# An antibody Fv against a DUF7041 protein

The target is a DUF7041 domain-containing protein from an arthropod, and the sequence here may be just one domain of it. Its site consists mainly of two helical stretches and the loops beside them.

Target sequence: MKEPSDSSDGKAVSHFEVSRIAVKVPPFWRENPAIWFLQLESQFITNGIVQDSTKYHTVVASVETEILSQVSDIITSPPNNDMYKTLKKRLINIFSDSEERRLKKLLQDA

Starting binder, an antibody Fv: VH: EVQLVQSGAEVKKPGESLRISCKGSGYSFTDDDISWVRQMPGKGLEWMGRIDPGNSVTNYSPSFQGHVTLSADKSISTAYLQWSSLKASDTAIYYCARLDFEPPYTLDSWGQGTLVTVSS VL: DIQMTQSPSSLSASVGDRVTITCRASQSIYLGLNWYQQKPGKAPKLLIYAAFILHSGVPSRFSGRLSGTDFTLTISSLQPEDFATYYCQQIYSSSGTFGQGTKVEIK

Predicted structure:
């Protein structure tokens, strides 16, 4: 394997390609996105992924188009900073089952 | 520095109304939810509910649904916990805490607590 | 409803002891568990999230483990400032249920 490096002076293996290969992103868990993000973030920690933009693009590349369509405003016009945090909060809030399901129940129990 | 500062201790009688406050500073108040946690004398922690101060959407624990009201005024970075009619069993310390999304659903900053004493 | 059964309810220990506290979930919650520390007269503090990840500034003598629905908090060498009550909290459901607490007292 060719060595990626984030330091030009060190005798270091380049981690650019290792980080992308080592993270195995499971299918987005609509019923519990908070746990899905915790599992993903555990992999970021073990693989040394710290940059907000890397985390953001990992999610965008890994989540199904059906899910991304519900956050298309962020995808087409991402914020200048905190892109991952913004996307994470939005996905958790959209698919939070307690509030959205409660509102649907109230509207249906007329 | 993230801080949550709660209103002072209250001594009330059964049947009285009460609103206690939690003022946030050191972060964008509308970025994170505020959770409320009850601790009865000598007892453990009980989650009561949470509010998104950006849109005032609430989530209540079933045990507290209908007994308390959560609200927020984002213009002054303040969340509120309110009773329309207090009971002696409402005697407790009430904490507000920031519900963070980094990582998801952690209570990473807490207010100092507000002691509410309800006695005849 | 997800019940969190925490044990023991209290324990006595000396400085330098290894302390283990257990929290059991009534169903699978994956890694959706936080640990908090509360000292008398103080608000709780977050210690551990995602079952095993230390919150920023938490000493390395604290560690978390999970096996199925069993979660443990371990203090490898108890210090004087560690005498407190410890709570687990599940975050699998949005309601966020706490365990009953474990009081760690000086022997």
């Amino acid at each position: 394997m060719k060595e990626p490096s984030d330091s030009s002076d060190g005798k270091a293996v380049s981690h650019f390609e290792v980080s992308r290969i080592a993270v195995k992103v499971p299918p987005f868990w609509r019923e519990n996105p908070a746990i899905w993000f915790l599992q993903l973030e555990s992999q970021f920690i073990t693989n040394g992924i710290v940059q907000d933009s890397t985390k953001y693009h990992t999610v965008v590349a890994s989540v199904e188009t059906e899910i991304l369509s519900q956050v298309s405003d962020i995808i087409t016009s991402p914020p200048n900073n905190d892109m991952y945090k913004t996307l994470k909060k939005r996905l958790i809030n959209i698919f939070s089952d307690s509030e959205e399901r409660r509102l649907k129940k109230l509207l249906q129990d007329a | 520095e993230v801080q949550l500062v709660q209103s002072g201790a209250e001594v009330k009688k059964p049947g009285e109304s009460l609103r206690i406050s939690c003022k946030g500073s050191g972060y964008s108040f509308t970025d994170d939810d505020i959770s409320w946690v009850r601790q009865m004398p000598g007892k453990g922690l009980e989650w009561m509910g949470r509010i998104d101060p950006g849109n005032s959407v609430t989530n209540y624990s079933p045990s507290f649904q209908g007994h308390v009201t959560l609200s927020a005024d984002k213009s002054i970075s303040t969340a509120y916990l309110q009773w329309s009619s207090l009971k002696a069993s409402d005697t407790a310390i009430y904490y507000c805490a920031r519900l963070d999304f980094e990582p998801p659903y952690t209570l990473d900053s807490w207010g100092q607590g507000t002691l509410v004493t309800v006695s005849s | 409803d997800i019940q969190m059964t925490q044990s023991p309810s209290s324990l006595s220990a000396s400085v330098g002891d290894r302390v283990t506290i257990t929290c059991r979930a009534s169903q699978s919650i994956y890694l959706g568990l936080n640990w908090y520390q509360q000292k008398p007269g103080k608000a709780p503090k977050l210690l551990i999230y995602a079952a095993f990840i230390l919150h920023s500034g938490v000493p390395s003598r604290f560690s978390g483990r999970l096996s199925g629905t069993d979660f443990t908090l371990t203090i490898s060498s108890l210090q004087p400032e560690d005498f407190a009550t410890y709570y687990c909290q599940q975050i699998y459901s949005s309601s966020g249920t706490f365990g009953q607490g474990t009081k760690v007292e000086i022997k």

One side of the site runs from target Trp29 to Thr46, the other from Lys85 to Asp97. At the start, the light chain meets the first stretch, while the heavy chain covers the second and reaches across to target Ala34 and Leu38. Numbering is sequential along each chain and follows no antibody scheme.

Every structure and binding effect described here is computed, and none is measured. Each variant is compared with the parent, meaning the best design so far.

## CDR-L1 and CDR-H3 around target Ala34 and Ile35

Q: How would histidine in place of light-chain Tyr30 change the binder's engagement with the target?

A: Predicted engagement is about unchanged, and the parent stays. Either ring rests against target Trp29 and Ile35, and in the variant light-chain Tyr92 also reaches Ile35. A smaller flat ring seems able to cover this nonpolar patch.

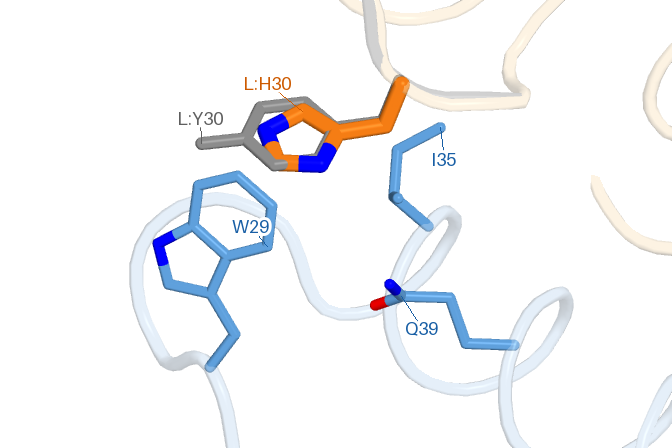
Histidine (orange) in place of light-chain Tyr30 (gray), with target Trp29, Ile35 and Gln39 in blue. The close-ups each come from a single predicted structure, whose polar contacts are dashed; only those that persist from model to model count as bonds in the text.

Q: Imagine a variant that differs from the parent only by isoleucine in place of heavy-chain Pro104. How would its affinity compare?

A: Its predicted affinity is lower, so proline stays. Isoleucine keeps proline's contacts with target Ala34, Leu38 and Ile92, but heavy-chain Glu102 loses target Lys85 and heavy-chain Tyr105 loses Ile92. The bulkier side chain may fit only by displacing its neighbours in the loop.

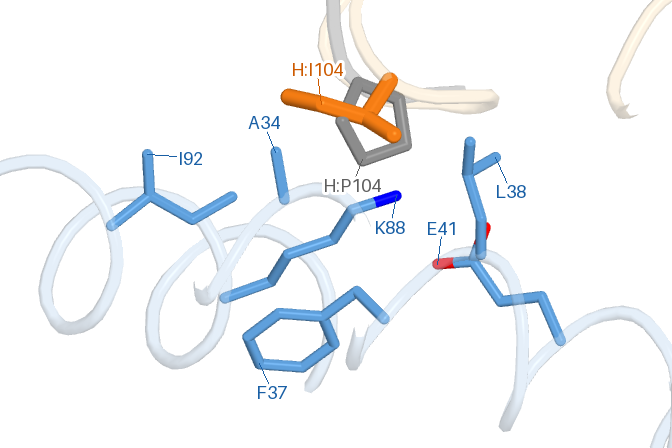
Isoleucine in place of heavy-chain Pro104, near target Ala34, Leu38 and Ile92.

Q: Gain, loss or no change from leucine in place of light-chain Gly32?

A: A large predicted loss, and the parent stays. Glycine only grazes target Ile35, and with leucine the binder cannot be placed reliably on the target. There may be no room for a side chain here, or the loop may need glycine's backbone freedom.

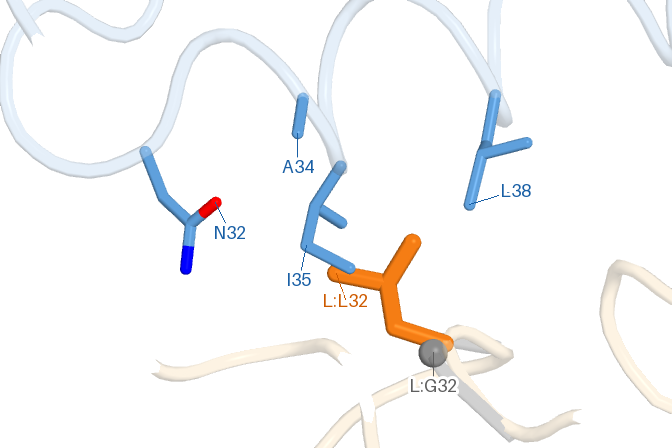
Leucine in place of light-chain Gly32, laid onto the parent's pose near target Ile35 and Leu38.

## The heavy-chain loops and the target's two helices

Q: Does a variant with serine in place of heavy-chain Asp31 and methionine in place of heavy-chain Val57 lose or gain affinity?

A: It gains predicted affinity and becomes the parent, carrying both substitutions forward. Serine keeps aspartate's backbone hydrogen bond to target Lys89. Methionine lies against target Arg101, whereas valine has no steady partner, and light-chain Tyr92 picks up target Ile35. Methionine's longer reach may help, but neither substitution is tested alone, so neither can take the credit.

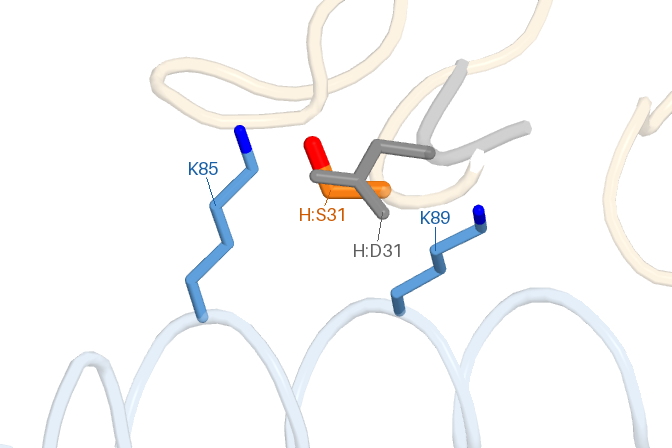
Serine in place of heavy-chain Asp31, with target Lys85 and Lys89.

Q: Classify the effect on affinity of valine in place of heavy-chain Pro103 together with lysine in place of heavy-chain Tyr105: enhancing, neutral or detrimental?

A: Strongly detrimental in the prediction, and neither is kept. In the parent, Pro103 brushes target Leu38, Glu41 and Lys88, while Tyr105 covers target Ala34 and Ile92. The variant has no dependable placement. Removing proline could loosen the loop, and a charged lysine is a poor match for a nonpolar surface, but the two effects cannot be separated.

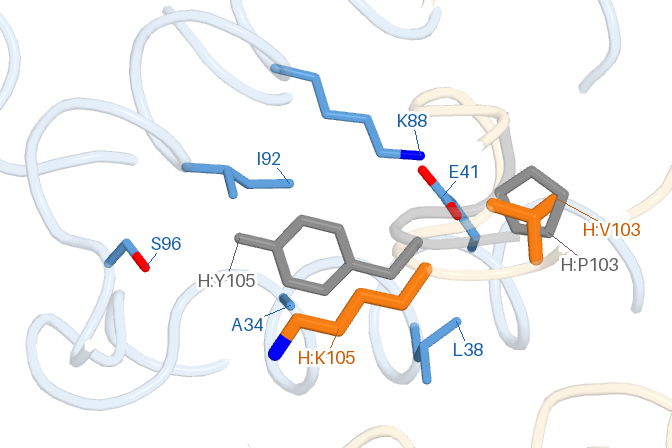
Valine in place of heavy-chain Pro103 and lysine in place of heavy-chain Tyr105, near target Ala34, Leu38, Lys88 and Ile92.

## CDR-H1 and the light-chain loops

Q: How would lysine in place of light-chain Leu31 change engagement with the target?

A: It weakens predicted engagement, so leucine stays. Leucine sits against target Leu38 and Gln39, and lysine trades those contacts for a hydrogen bond to target Ser42. Heavy-chain Pro104 also loses target Lys88, and light-chain Ile53 loses target Ile45. The new polar bond apparently does not repay the lost packing.

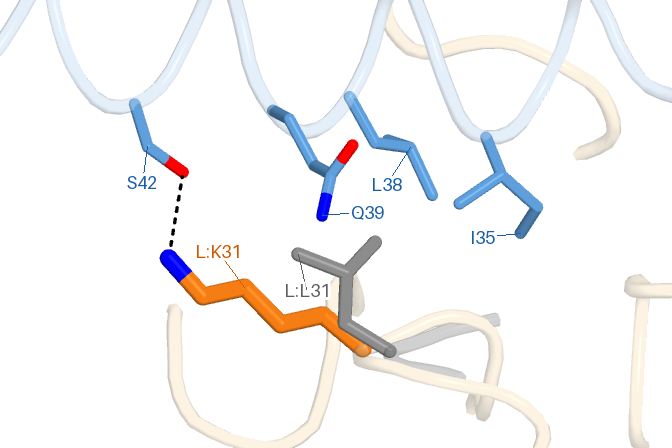
Lysine in place of light-chain Leu31, with target Leu38, Gln39 and Ser42.

Q: Imagine the parent with only threonine in place of heavy-chain Ser31. How would its affinity compare?

A: Predicted affinity is comparable, and serine stays. Threonine makes the same backbone hydrogen bond to target Lys89 as serine and aspartate do. A bond through the main chain can survive a change of side chain, which probably explains the tolerance.

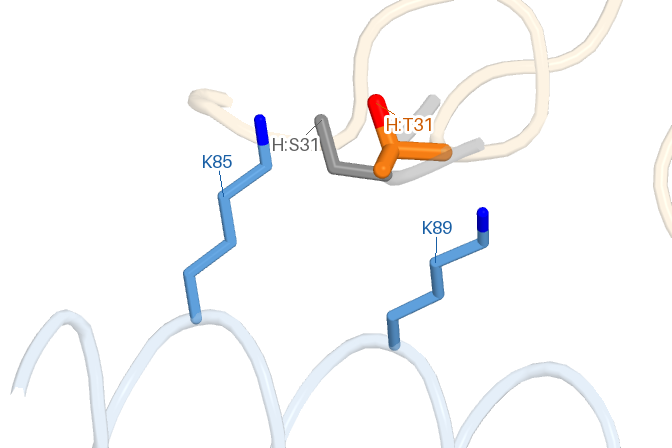
Threonine in place of heavy-chain Ser31, with target Lys85 and Lys89.

Q: Gain, loss or no change from threonine in place of light-chain Gly32 plus leucine in place of light-chain Ala50?

A: A large computed loss, and both are dropped. In the parent, both small residues lie at the edge of contact with target Leu38, and glycine also skims target Ile35. The variant yields no trustworthy complex. Crowding against the helix would fit both this result and the earlier leucine at light-chain position 32, although either substitution could be responsible here.

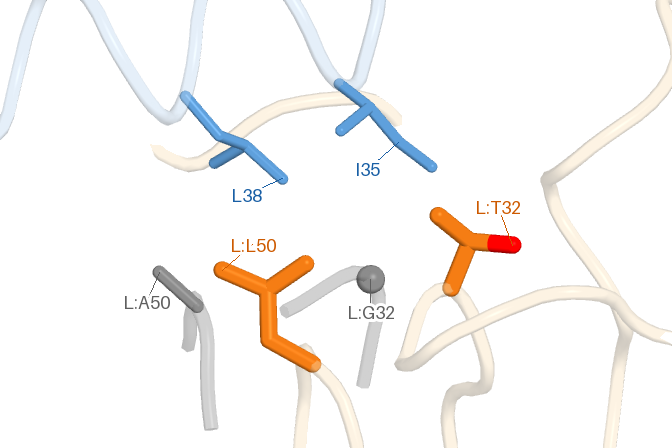
Threonine in place of light-chain Gly32 and leucine in place of light-chain Ala50, with target Ile35 and Leu38.

Q: Does the variant with glutamine in place of light-chain Tyr92 lose or gain affinity?

A: It loses a great deal of predicted affinity, so tyrosine stays. Tyrosine nestles against target Trp29, Asn32 and Ile35 and makes a backbone hydrogen bond to Asn32. With glutamine, the binder's position becomes uncertain. Glutamine could in principle keep a backbone bond, so the broad aromatic surface is probably what is missed.

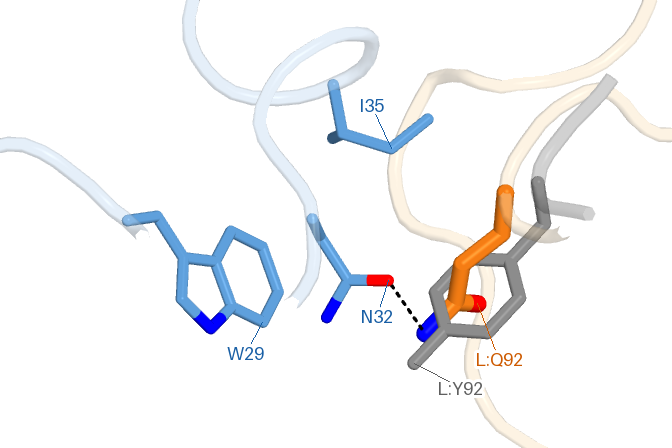
Glutamine in place of light-chain Tyr92, with target Trp29, Asn32 and Ile35.

## CDR-H3 along the lysine-rich helix

Q: Classify the effect on affinity of tyrosine in place of heavy-chain Phe101: enhancing, neutral or detrimental?

A: It is predicted to be enhancing, and this variant becomes the parent. Tyrosine keeps phenylalanine's contacts with target Lys89 and Ile92 and its backbone hydrogen bond to target Lys88, then adds a hydrogen bond to target Asn93. The likely benefit is a hydroxyl that finds a partner at no cost to the ring's packing.

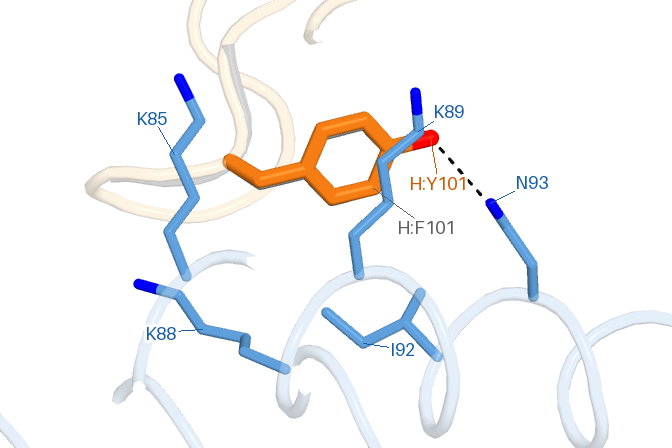
Tyrosine in place of heavy-chain Phe101, with target Lys88, Lys89, Ile92 and Asn93.

Q: How would tyrosine in place of heavy-chain Glu102, with histidine in place of heavy-chain Tyr105, change engagement?

A: The pair greatly weakens modelled engagement and is not kept. Glu102 leans on target Lys85, close to the like charge of target Asp82, whereas the new tyrosine hydrogen-bonds to target Lys55. Histidine hardly reaches target Ala34 and Ile92, which Tyr105 covers. Losing that packing may outweigh any relief from repulsion. Both variants that replace Tyr105 fare badly, though each carries a second substitution.

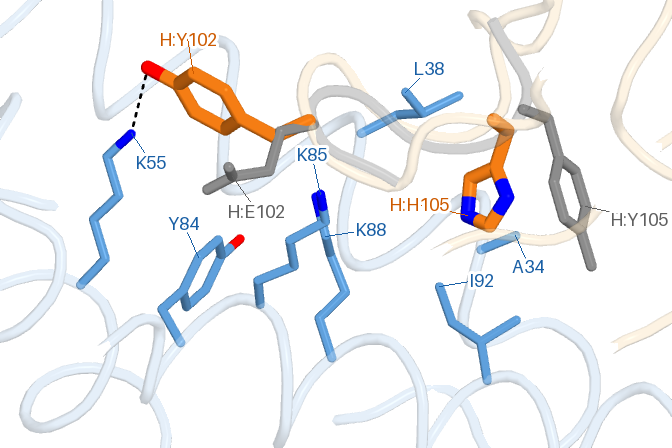
Tyrosine in place of heavy-chain Glu102 and histidine in place of heavy-chain Tyr105, near target Ala34, Lys55, Lys85 and Ile92.

Q: Imagine a variant with alanine in place of heavy-chain Pro104 and valine in place of light-chain Ile91. How would its affinity compare?

A: Its predicted affinity is far lower, and the parent stays. Proline fits among target Ala34, Leu38, Lys88 and Ile92. Alanine gives up that packing and makes backbone hydrogen bonds to target Glu41 and Lys88. At light-chain position 91, either residue only brushes target Ile35 and Leu38. The contacts suggest that alanine underfills a nonpolar hollow, but a contribution from valine cannot be excluded.

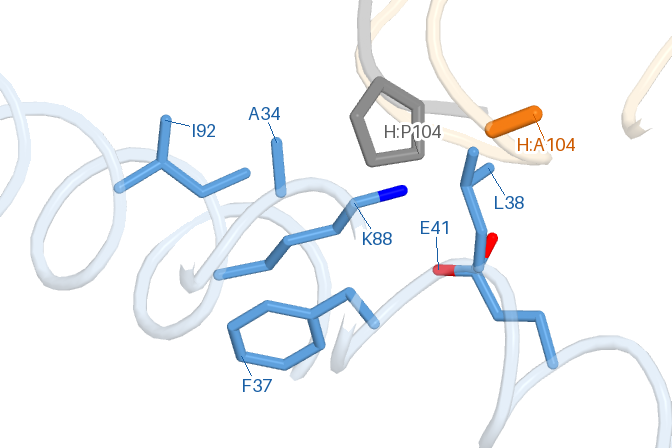
Alanine in place of heavy-chain Pro104, with target Ala34, Leu38, Glu41, Lys88 and Ile92.

Q: Gain, loss or no change from phenylalanine in place of heavy-chain Tyr101 plus leucine in place of heavy-chain Pro104?

A: A large predicted loss, so neither is carried forward. Phenylalanine adds contact with target Lys85 but forfeits the hydrogen bond to target Asn93. Leucine keeps target Ala34, Leu38 and Ile92 but loses Lys88. Heavy-chain Glu102 leaves Lys85 for target Tyr84 and a salt bridge with target Lys55. The missing hydroxyl and a loop shifted by leucine's bulk may both contribute.

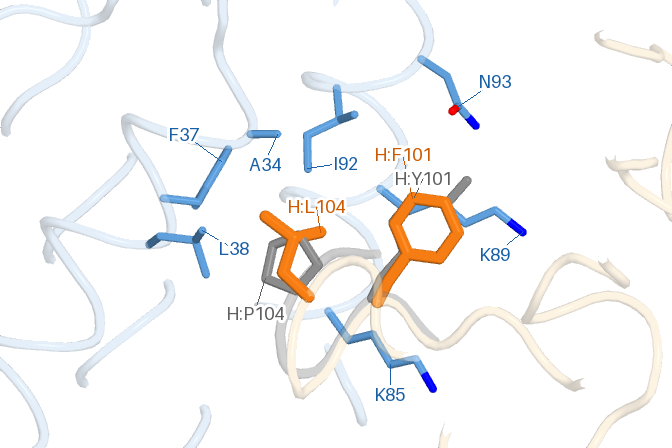
Phenylalanine in place of heavy-chain Tyr101 and leucine in place of heavy-chain Pro104, near target Leu38, Lys89, Ile92 and Asn93.

## The target surface from Trp29 to Thr46

Q: On the present parent, does histidine in place of light-chain Tyr30 lose or gain affinity?

A: Neither gain nor loss is predicted, and tyrosine stays. Both rings again lie against target Trp29 and Ile35. The same result on two different parents supports the inference that either ring serves here.

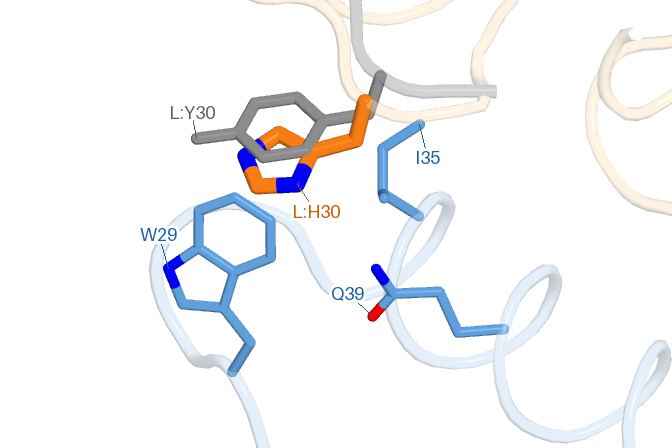
Histidine in place of light-chain Tyr30, with target Trp29, Ile35 and Gln39.

Q: Classify the effect on affinity of valine in place of heavy-chain Pro104: enhancing, neutral or detrimental?

A: Roughly neutral in the prediction, so proline stays. Valine preserves the contacts with target Ala34, Leu38, Lys88 and Ile92, while heavy-chain Glu102 trades target Lys85 for a salt bridge with target Lys55. Valine is close to proline in size, whereas the variants carrying alanine, isoleucine or leucine all fare worse. Size may therefore matter more than proline's ring, although the alanine and leucine variants each include another substitution.

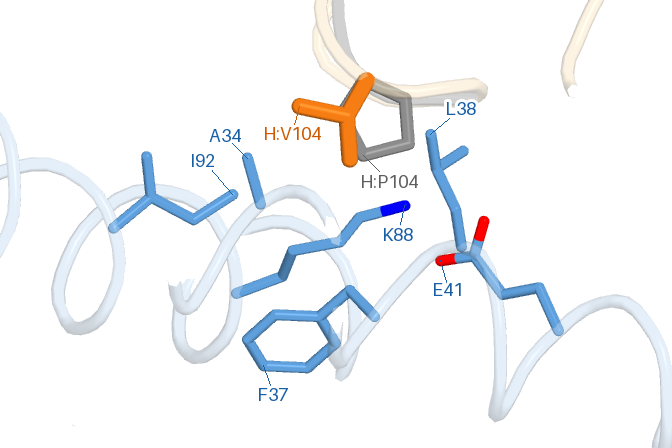
Valine in place of heavy-chain Pro104, with target Ala34, Leu38, Lys88 and Ile92.

Q: How would arginine in place of light-chain Ile53 change engagement with the target?

A: It strengthens predicted engagement, and the variant becomes the parent. Arginine rests on target Ile45 as isoleucine does, plausibly using its nonpolar stem. No new hydrogen bond or salt bridge appears for it, so the contacts do not explain the gain.

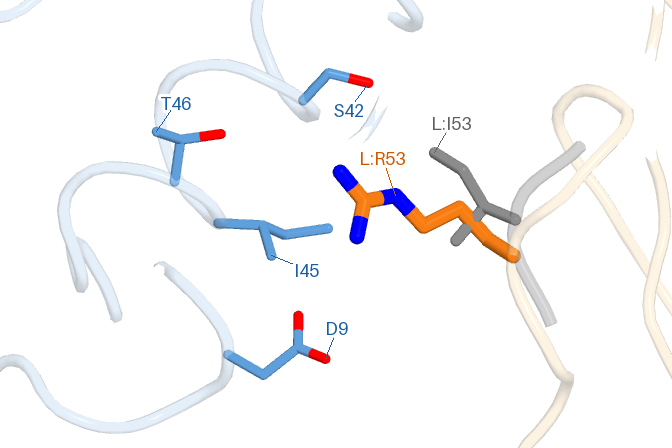
Arginine in place of light-chain Ile53, with target Asp9, Ser42, Ile45 and Thr46.

## The whole interface

The best design overall: VH: EVQLVQSGAEVKKPGESLRISCKGSGYSFTSDDISWVRQMPGKGLEWMGRIDPGNSMTNYSPSFQGHVTLSADKSISTAYLQWSSLKASDTAIYYCARLDYEPPYTLDSWGQGTLVTVSS VL: DIQMTQSPSSLSASVGDRVTITCRASQSIYLGLNWYQQKPGKAPKLLIYAAFRLHSGVPSRFSGRLSGTDFTLTISSLQPEDFATYYCQQIYSSSGTFGQGTKVEIK

It carries heavy-chain Ser31, Met57 and Tyr101 and light-chain Arg53. Its predicted binding is far better than that of the starting design, and its interface is modelled with moderate confidence. The earlier contact between heavy-chain Met57 and target Arg101 is not among its steady contacts.

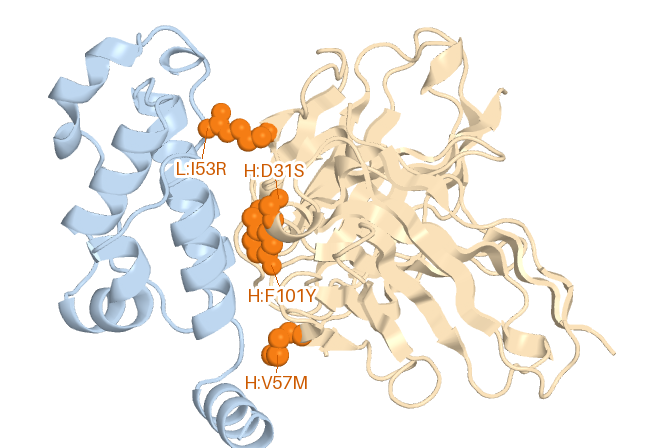
The whole final complex, with the target pale blue, the binder pale orange and the side chains that differ from the start as orange spheres.

Along the target's lysine-rich helix, the predictions favor tyrosine at heavy-chain position 101, where it covers target Lys89 and Ile92 and bonds to Asn93. Between the helices they favor a compact nonpolar residue, proline or valine, at heavy-chain position 104, probably with Tyr105 beside it. The best model also pairs heavy-chain Asp32 and Asp100 with target Lys85, and heavy-chain Asp33 and Asp52 with target Lys89, though no variant tests these salt bridges. Heavy-chain position 31 bonds through the backbone and accepts serine or threonine.

On the light chain, the predictions favor Tyr92 against target Trp29, Asn32 and Ile35, with tyrosine or histidine at position 30. They also favor light-chain Leu31 against target Leu38, glycine at position 32, and Arg53 over target Ile45. They argue against enlarging light-chain Gly32 or heavy-chain Pro104, and against trading the packing of light-chain Leu31 or Tyr92 for a flexible polar side chain, even one that gains a hydrogen bond.